The antibody Fv covered a largely helical face of the CRISPR-associated endoribonuclease Cas2 from Methanohalophilus sp. RSK. Two helical stretches presented a mixture of charged, polar and hydrophobic side chains, bordered by loops that carried several acidic residues. Every structure and outcome described here was computed, and none rests on a binding measurement.

Target sequence: MPSKYIVVAYDIENDRTRLQIADILQYYGLMRIQYSVFAGEVPSNKINELSSLLFGNSLAESDTITIFPLCKECQDKVITSEPLPQEIKHLSL

Starting design: VH: EVQLVESGGGLIQPGGSLRLSCAASGFPFRLNWLSWVRQAPGKGLEWVSVITISGSTNYADSVKGRFTISRDNSKNTLYLQMNSLRAEDTAVYYCARDSLDTLEYWGQGTLVTVSS VL: DIQMTQSPSSVSASVGDRVTITCRASQGIKKYLAWYQQKPGKAPKLLIYAAKRLQSGVPSRFSGSGSGTDFTLTISSLQPEDFATYYCQQDYDVDVTTFGPGTKVDIK

A model of the two together, with the target as the first chain:
Amino acid sequence: MPSKYIVVAYDIENDRTRLQIADILQYYGLMRIQYSVFAGEVPSNKINELSSLLFGNSLAESDTITIFPLCKECQDKVITSEPLPQEIKHLSL
Amino acid sequence: EVQLVESGGGLIQPGGSLRLSCAASGFPFRLNWLSWVRQAPGKGLEWVSVITISGSTNYADSVKGRFTISRDNSKNTLYLQMNSLRAEDTAVYYCARDSLDTLEYWGQGTLVTVSS
Amino acid sequence: DIQMTQSPSSVSASVGDRVTITCRASQGIKKYLAWYQQKPGKAPKLLIYAAKRLQSGVPSRFSGSGSGTDFTLTISSLQPEDFATYYCQQDYDVDVTTFGPGTKVDIK
């Protein structure tokens, strides 16, 4: 089952919207690594669904969300104070 | 097409109990916050309760301790268990998808009448 | 909880009129206010979110403005299908959302 490692970072003004984004990211099995940054593996066939949920018509003009796909080689080169999450998460279906 | 269909309304005596259901389709149900909103006859909208993706809940003060929101992701169904019903709980009850844009999609409602 | 008020409670207007409805929050909610339209016997319909952003499929004659505590919904040229009740709602509080009491727009 192919998966991709992604990092999602966001800057969202509305606290309620920010909680909803975090809920979505956690459902996909991503782990919080900073206040507004999540990381982890997601099945490749779920990336478009996740993108659609995050980038709907809800973003205010000042809000941003970015998804960074990391290849395995790039993951090994990340410079960080804490290791990136390496757990494979499966969506409950 | 997004659909939300409420059921379980009816006539009940004060102090009684009812469970409302909201059957959902056309969207990834498990990936949305869901709310109940009610409207007494001839009156405005009153938010009742919300359930998050993780299952955390919040309630309006008027229903705390008497109503319980829950969800069953395997059945794409939202529930509202209403206990200790009072006359002032008489209303049409709507379920709504609580999206990033607020209450974007609503069902058609189910009428609960609490009367002797 | 954040209390929402609306004015006027009702307005009589003719097709083609410009209609303005106001909503006030009891404390600052920045721009996190939504507007809904409800016709008799129907569920509410989202018109505007984030004070000024039109929901998909909503005619451009609807517009919203405001921030903080004072908000306005404007219908630039009233159409027959616009006779309804309009509600504002704050979605700023993470725990509790609240609606205004509504403004009924009737045929003059």
């Amino acid at each position: 089952m192919p998966s991709k490692y992604i990092v999602v970072a966001y800057d969202i003004e509305n606290d309620r919207t920010r909680l909803q984004i975090a809920d979505i990211l956690q459902y996909y099995g991503l782990m919080r690594i900073q206040y507004s940054v999540f990381a982890g593996e997601v099945p490749s066939n779920k990336i478009n669904e996740l993108s659609s949920l995050l980038f709907g018509n809800s973003l205010a003009e000042s809000d941003t969300i970015t998804i960074f796909p990391l290849c395995k080689e790039c993951q090994d080169k990340v410079i960080t104070s804490e290791p990136l999450p390496q757990e494979i998460k499966h969506l409950s279906l | 097409e997004v659909q939300l269909v409420e059921s379980g309304g009816g006539l009940i005596q004060p102090g009684g109990s009812l469970r409302l259901s909201c059957a959902a389709s056309g969207f990834p149900f498990r990936l949305n916050w869901l709310s109940w909103v009610r409207q007494a006859p001839g009156k405005g909208l009153e938010w009742v309760s919300v359930i998050t993706i993780s299952g955390s809940t919040n309630y309006a003060d008027s229903v705390k301790g008497r109503f319980t929101i829950s969800r069953d992701n395997s059945k794409n169904t939202l529930y509202l268990q209403m206990n200790s019903l009072r006359a002032e709980d008489t209303a049409v009850y709507y379920c709504a998808r609580d999206s990033l844009d607020t209450l974007e999609y609503w069902g058609q409602g189910t009428l609960v009448t609490v009367s002797s | 909880d954040i209390q929402m008020t609306q004015s006027p409670s009702s307005v009589s207007a003719s097709v083609g009129d410009r209609v303005t409805i106001t909503c006030r929050a009891s404390q600052g909610i920045k721009k996190y206010l939504a507007w809904y339209q409800q016709k008799p016997g129907k569920a509410p319909k989202l018109l505007i979110y984030a004070a000024k952003r039109l929901q998909s499929g909503v005619p451009s004659r609807f517009s919203g403005s405001g921030s903080g505590t004072d908000f306005t919904l404007t219908i630039s040229s009233l159409q027959p299908e616009d006779f309804a009740t309009y509600y504002c709602q704050q979605d700023y509080d993470v725990d509790v959302t609240t609606f205004g009491p509504g403004t009924k727009v009737d045929i003059k």

Residues are numbered sequentially along each chain. In the starting model, the heavy chain lay along the target helix bearing Arg16, Gln20 and Tyr27, while the light chain met the loops around target Glu13 and Ser58. Each mutant was compared with the parent sequence, meaning the best design up to that point.

## Mutant 1

Heavy-chain L100R with light-chain D91E left the design about as likely to bind, by the model. Arg100 hydrogen-bonded to the backbone of target Leu53 and Leu54, and Glu91 gained a backbone hydrogen bond with target Asn14. These gains may have been offset by losing the leucine's packing against target Gln20. The parent sequence was kept.

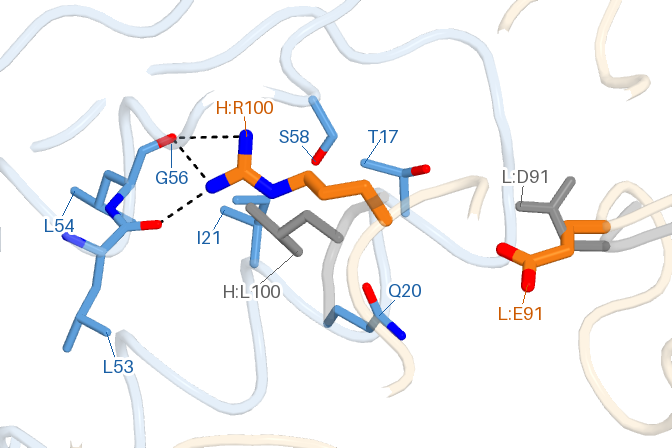
Heavy-chain L100R and light-chain D91E, with old side chains in gray, new ones in orange, and target residues including Gln20, Leu53 and Leu54 in blue. These views use one predicted model apiece and draw its polar contacts as dashes; the description keeps to bonds found in a majority of the models.

## Mutant 2

The model rated heavy-chain W33K with light-chain V94R less likely to bind. Trp33 had rested against target Arg16, Leu19 and Gln20 and hydrogen-bonded to Asp23, while Val94 had touched target Asp15 and Leu19. The mutant could not be placed reliably, but exchanging nonpolar surface for positive charges near target Arg16 was plausibly unfavorable.

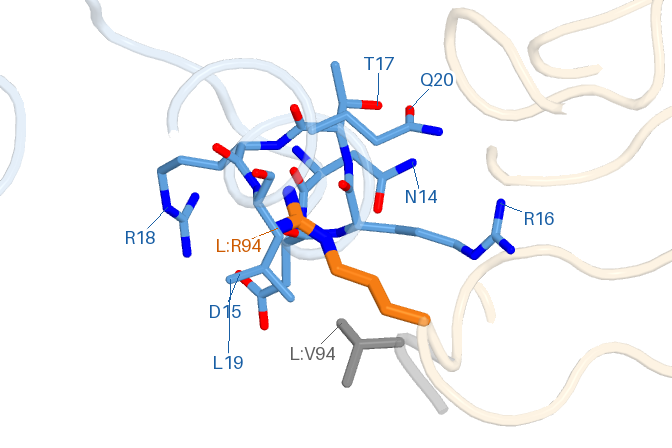
Light-chain V94R laid onto the earlier design's pose, near target Asp15, Arg16 and Leu19.

## Mutant 3

Heavy-chain S54A and S99N lowered the predicted likelihood of binding. The serines had only grazed target Asp23 and Gln20, respectively, and the mutant had no dependable pose. Such marginal contacts did not explain the decline.

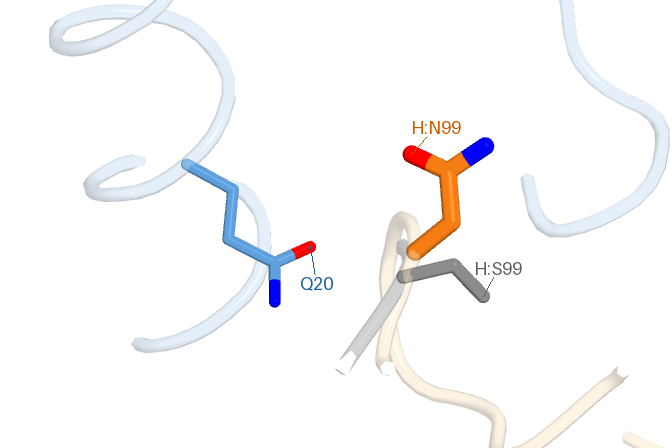
Heavy-chain S99N beside target Gln20.

## Mutant 4

With heavy-chain S99D and light-chain Y32I and Y92T, the design was less likely to bind, by the model. Tyr32 had lain against target Glu13 and Asn14, giving Glu13 a hydrogen bond that an isoleucine side chain cannot supply. Ser99 and Tyr92 had made little contact. The mutant's placement was uncertain, and no swap could be singled out.

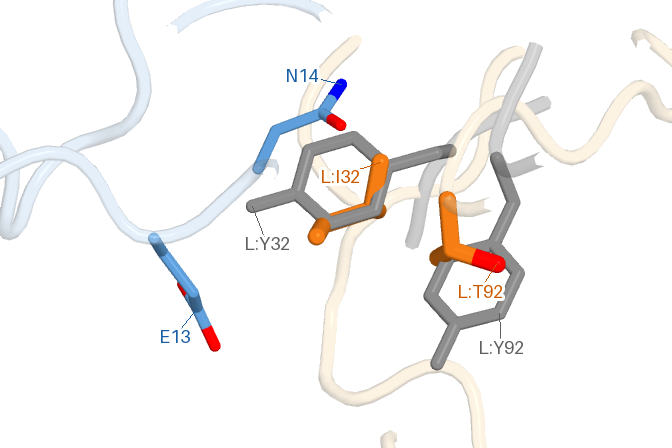
Light-chain Y32I and Y92T near target Glu13 and Asn14.

## Mutant 5

Combining heavy-chain W33N and S54Y with light-chain Y32T also made modelled binding less likely. No trustworthy complex emerged. Smaller side chains probably gave up the coverage of target Arg16, Leu19 and Gln20 by Trp33, and of target Glu13 by Tyr32, while Tyr54 may have crowded target Asp23.

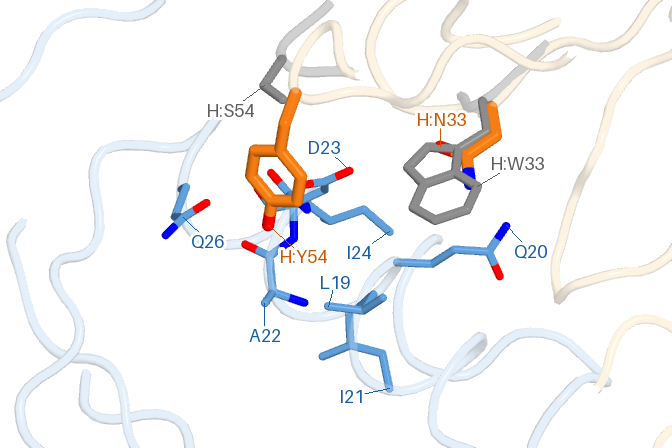
Heavy-chain W33N and S54Y laid onto the earlier design's pose, near target Leu19, Gln20 and Asp23.

## Mutant 6

Heavy-chain R30W and I53L gave a mutant predicted to be less likely to bind. Both original residues had met target Tyr27, Arg30 with a hydrogen bond, and Ile53 had also fitted against target Asp23 and Ile24. The new shapes may have disturbed this patch, although their positions remained unresolved.

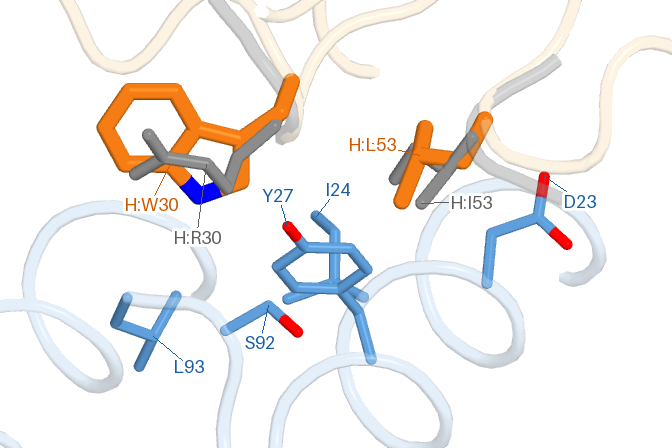
Heavy-chain R30W and I53L near target Asp23, Ile24, Tyr27 and Leu93.

## Mutant 7

Light-chain Y49W and D91S made no appreciable difference to the modelled chance of binding. Trp49 lost the tyrosine's hydrogen bond to the backbone of target Asn57 and leaned on Ser58 and Leu59. Possibly in compensation, Ser91 formed a backbone hydrogen bond with target Asn14, and light-chain Arg53 a salt bridge with target Glu61. Neither swap was retained.

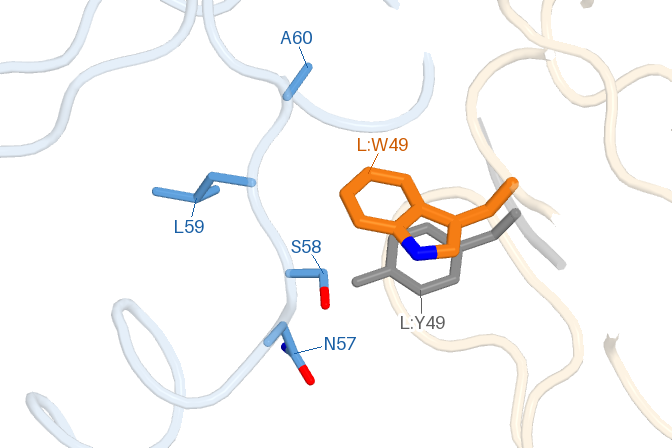
Light-chain Y49W beside target Asn57, Ser58 and Leu59.

## Mutant 8

After heavy-chain V50W and light-chain Y32L, binding was less likely in the model. Val50 had only brushed target Arg16, and tryptophan may have been too bulky there. Leucine also lacked the hydroxyl with which Tyr32 could bond to target Glu13. Without a reliable pose, both explanations stayed tentative.

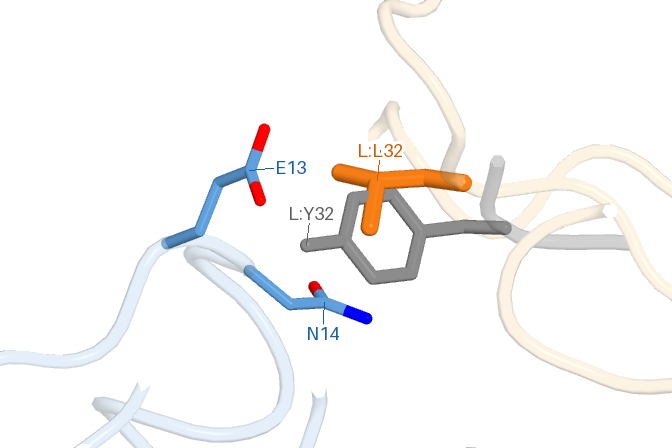
Light-chain Y32L beside target Glu13 and Asn14.

## Mutant 9

Heavy-chain P28W and I53Y reduced the computed likelihood of binding. Pro28 had made no consistent contact, whereas Ile53 had sat against target Asp23, Ile24 and Tyr27. A tyrosine ring may have fitted that site poorly, but the model offered no firm structure in which to check.

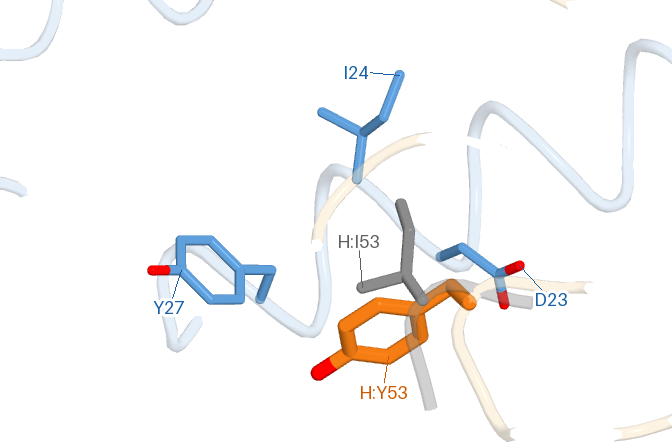
Heavy-chain I53Y near target Asp23, Ile24 and Tyr27.

## Mutant 10

Light-chain R53K and V94S left predicted binding essentially unchanged. Lys53 hydrogen-bonded to the backbone of target Leu59, which arginine had only skirted. Ser94 traded the valine's contacts with target Asp15 and Leu19 for a backbone hydrogen bond with Arg16, apparently an even exchange. The starting design remained the parent sequence.

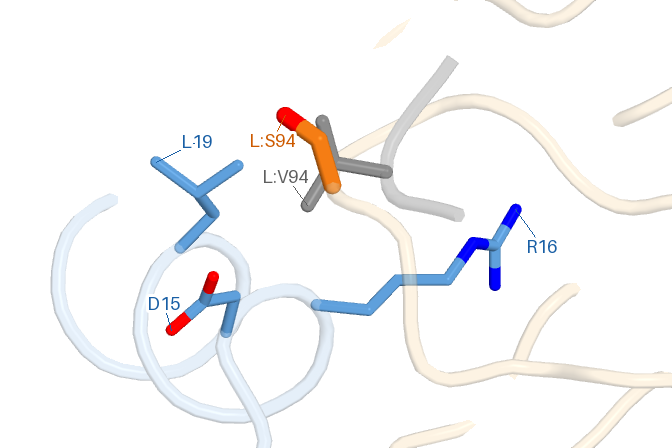
Light-chain V94S near target Asp15, Arg16 and Leu19.

## Mutant 11

Heavy-chain S99G and L100F made the design more likely to bind, by the model. Leu100 had touched target Gln20 and Ser58, whereas Phe100 reached Thr17, Gln20, Ile21, Ile24, Asn57 and Leu59. The ring probably filled a partly hydrophobic recess between helix and loop. Gly99 gained a backbone hydrogen bond with target Gln20, although heavy-chain Asp101 now lay near the similarly charged target Asp63. Both swaps entered the parent sequence, their separate contributions unknown.

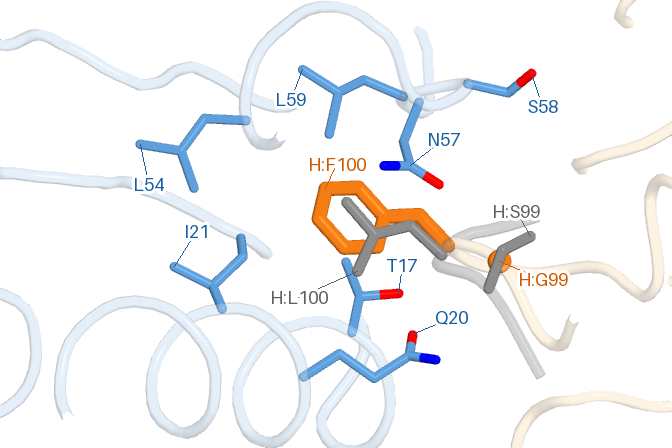
Heavy-chain S99G and L100F among target Thr17, Gln20, Ile21 and Leu59.

## Mutant 12

With heavy-chain D101S and light-chain Y32D, the model found binding far more likely. Ser101 gave up the aspartate's hydrogen bonds to target Asn14 and Thr17 and only brushed Ser58, but it removed a negative charge near target Asp63. Asp32 hydrogen-bonded to target Asn14, whereas tyrosine had bonded to Glu13, and light-chain Lys30 engaged the backbone of target Glu13. Heavy-chain Phe100 gained backbone hydrogen bonds with target Thr17 and Gln20 as its neighbor Gly99 lost its own. Relief of repulsion and rearranged polar contacts may both have helped, and both swaps were carried forward.

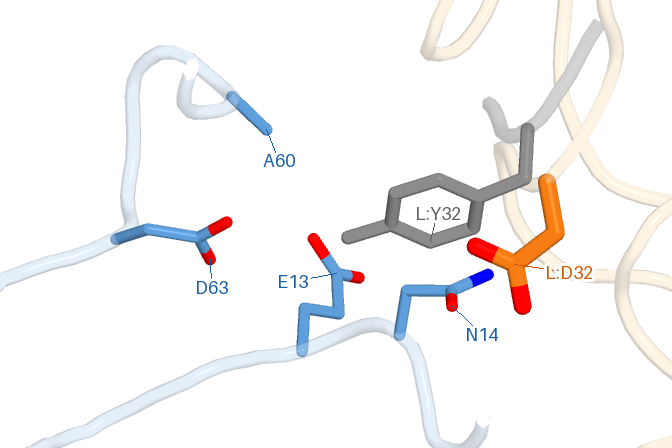
Light-chain Y32D near target Glu13, Asn14 and Asp63.

## Mutant 13

Heavy-chain L31K with light-chain D32H was far less likely to bind than the parent sequence, by the model. Lys31 kept the leucine's contacts with target Tyr27, Tyr28 and Leu53, adding a hydrogen bond to Tyr28 and a salt bridge with Glu49. However, His32 lost the hydrogen bond to target Asn14, and light-chain Lys30 lost its bond to the target Glu13 backbone. Those losses, or the cost of partly burying a lysine, may have outweighed the additions.

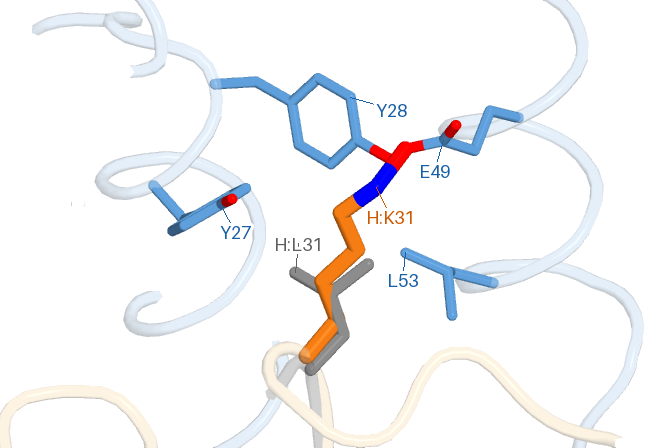
Heavy-chain L31K among target Tyr27, Tyr28, Glu49 and Leu53.

## Mutant 14

Heavy-chain R30L and T52N lowered the modelled chance of binding. Leu30 still touched target Tyr27 but lacked the arginine's hydrogen bond to it, its salt bridge with Glu49 and its contact with Leu93. Asn52, like the threonine, scarcely met target Asp23. Losing the arginine was thus a plausible cause, though it was not tested alone.

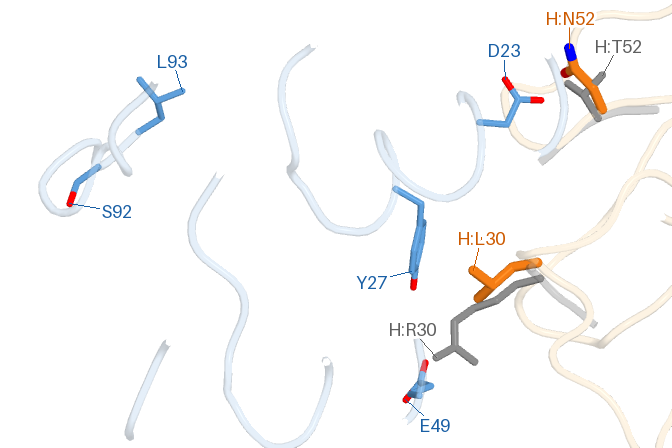
Heavy-chain R30L and T52N near target Asp23, Tyr27 and Glu49.

## Mutant 15

The pairing of heavy-chain F100H and light-chain D91H was predicted to be less likely to bind. His100 hydrogen-bonded to the backbone of target Leu54 but surrendered most of the phenylalanine's packing, including that against Ile21, Ile24 and Leu59. His91 kept only the backbone hydrogen bond with target Asn14. New hydrogen bonds nearby did not compensate, suggesting that the recess preferred a nonpolar ring to a polar one.

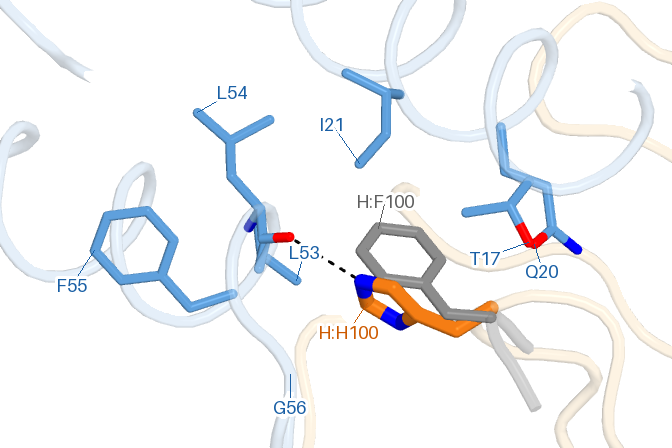
Heavy-chain F100H among target Thr17, Gln20, Ile21 and Leu54.

## Mutant 16

Light-chain K52R and V94T were neutral for predicted binding. Arg52 preserved the salt bridge with target Glu61, and Thr94, similar in shape to valine, preserved contact with target Asp15, Arg16 and Leu19. These conservative swaps were not adopted.

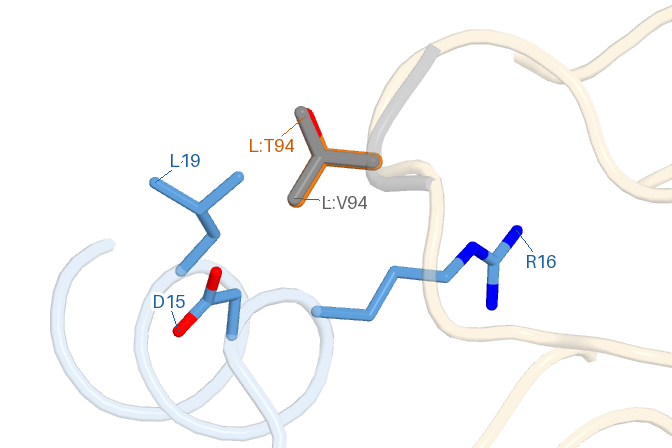
Light-chain V94T near target Asp15, Arg16 and Leu19.

## Mutant 17

Heavy-chain P28I and S101N, together with light-chain D91L, made binding more likely in the model. Ile28 settled against target Glu49 and Leu53, where proline had hardly reached. Asn101 hydrogen-bonded to target Thr17 and the backbone of Ser58 without restoring a negative charge. Leu91 retained only the backbone hydrogen bond with target Asn14. Elsewhere, light-chain Arg53 bonded to the backbone of target Leu59 and Ala60, and heavy-chain Gly99 regained its bond with target Gln20 as Phe100 lost its backbone bonds. Added packing and uncharged polar contacts may have shared the credit, and all three swaps joined the parent sequence.

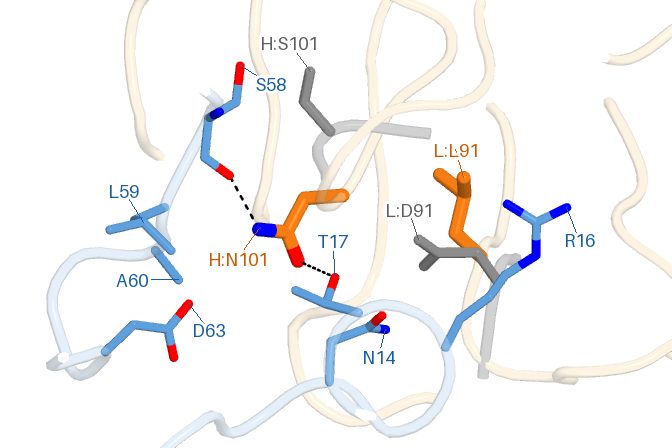
Heavy-chain S101N and light-chain D91L near target Asn14, Thr17, Ser58 and Asp63.

## Mutant 18

Heavy-chain D98Y with light-chain D32N and D93G left the design less likely to bind, by the model. Tyr98 lay against target Arg16 but forfeited the aspartate's salt bridge to it and its hydrogen bonds with Gln20. Asn32 still bonded to target Asn14, and Gly93 gained a backbone hydrogen bond with target Arg16. The broken salt bridge was a likely cause, although light-chain Lys30 also lost its bond to the target Glu13 backbone.

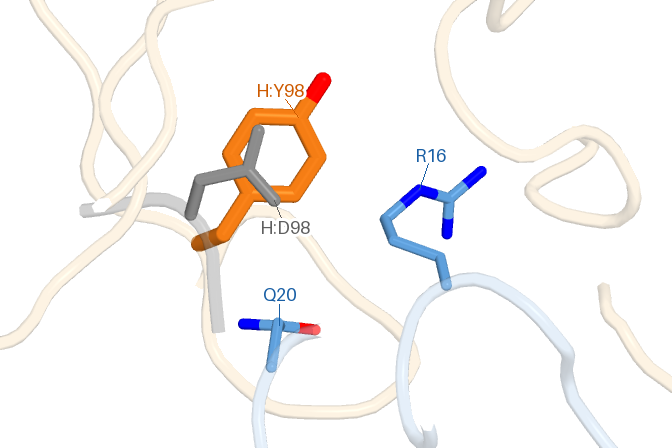
Heavy-chain D98Y beside target Arg16 and Gln20.

## The final design

Mutant 17 was the best overall, with a confidently predicted interface, and by the model it was far more likely to bind than the starting design. It carried heavy-chain P28I, S99G, L100F and D101N, and light-chain Y32D and D91L.

Final sequence: VH: EVQLVESGGGLIQPGGSLRLSCAASGFIFRLNWLSWVRQAPGKGLEWVSVITISGSTNYADSVKGRFTISRDNSKNTLYLQMNSLRAEDTAVYYCARDGFNTLEYWGQGTLVTVSS VL: DIQMTQSPSSVSASVGDRVTITCRASQGIKKDLAWYQQKPGKAPKLLIYAAKRLQSGVPSRFSGSGSGTDFTLTISSLQPEDFATYYCQQLYDVDVTTFGPGTKVDIK

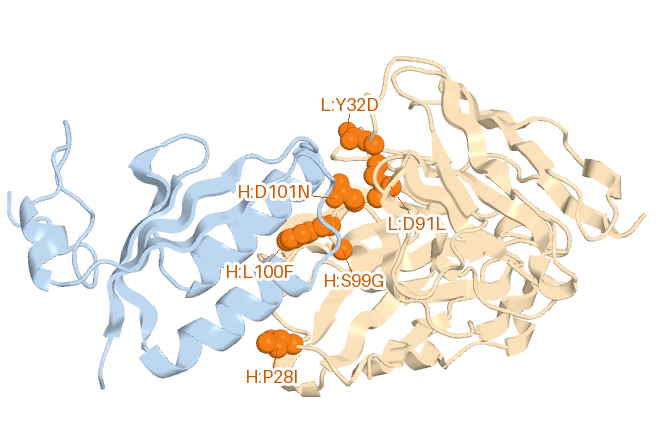
The whole final complex, with the target in pale blue, the binder in pale orange and side chains that differ from the start as orange spheres.

Because swaps always came in groups, preferences at single positions remain inferences. At the center, the predictions favored a large nonpolar ring at heavy-chain position 100, against target Ile21, Ile24, Leu54 and Leu59, flanked by glycine at 99 and an uncharged polar residue at 101. They also favored keeping heavy-chain Asp98 paired with target Arg16, and heavy-chain Trp33 and Ile53 along the same helix. Around target Tyr27 and Leu53, they favored aliphatic side chains at heavy-chain positions 28 and 31, with arginine at 30.

On the light chain, the best-rated designs had Asp32 hydrogen-bonded to target Asn14, and the basic Lys30 and Arg53 facing the target's acidic loops. Light-chain position 91 accepted varied side chains, and 94 accepted small ones. The predictions argued against negative charge near target Asp63, against charged or polar replacements for heavy-chain Leu31, Trp33 and Phe100, and against assuming that an added hydrogen bond or salt bridge would by itself improve a design.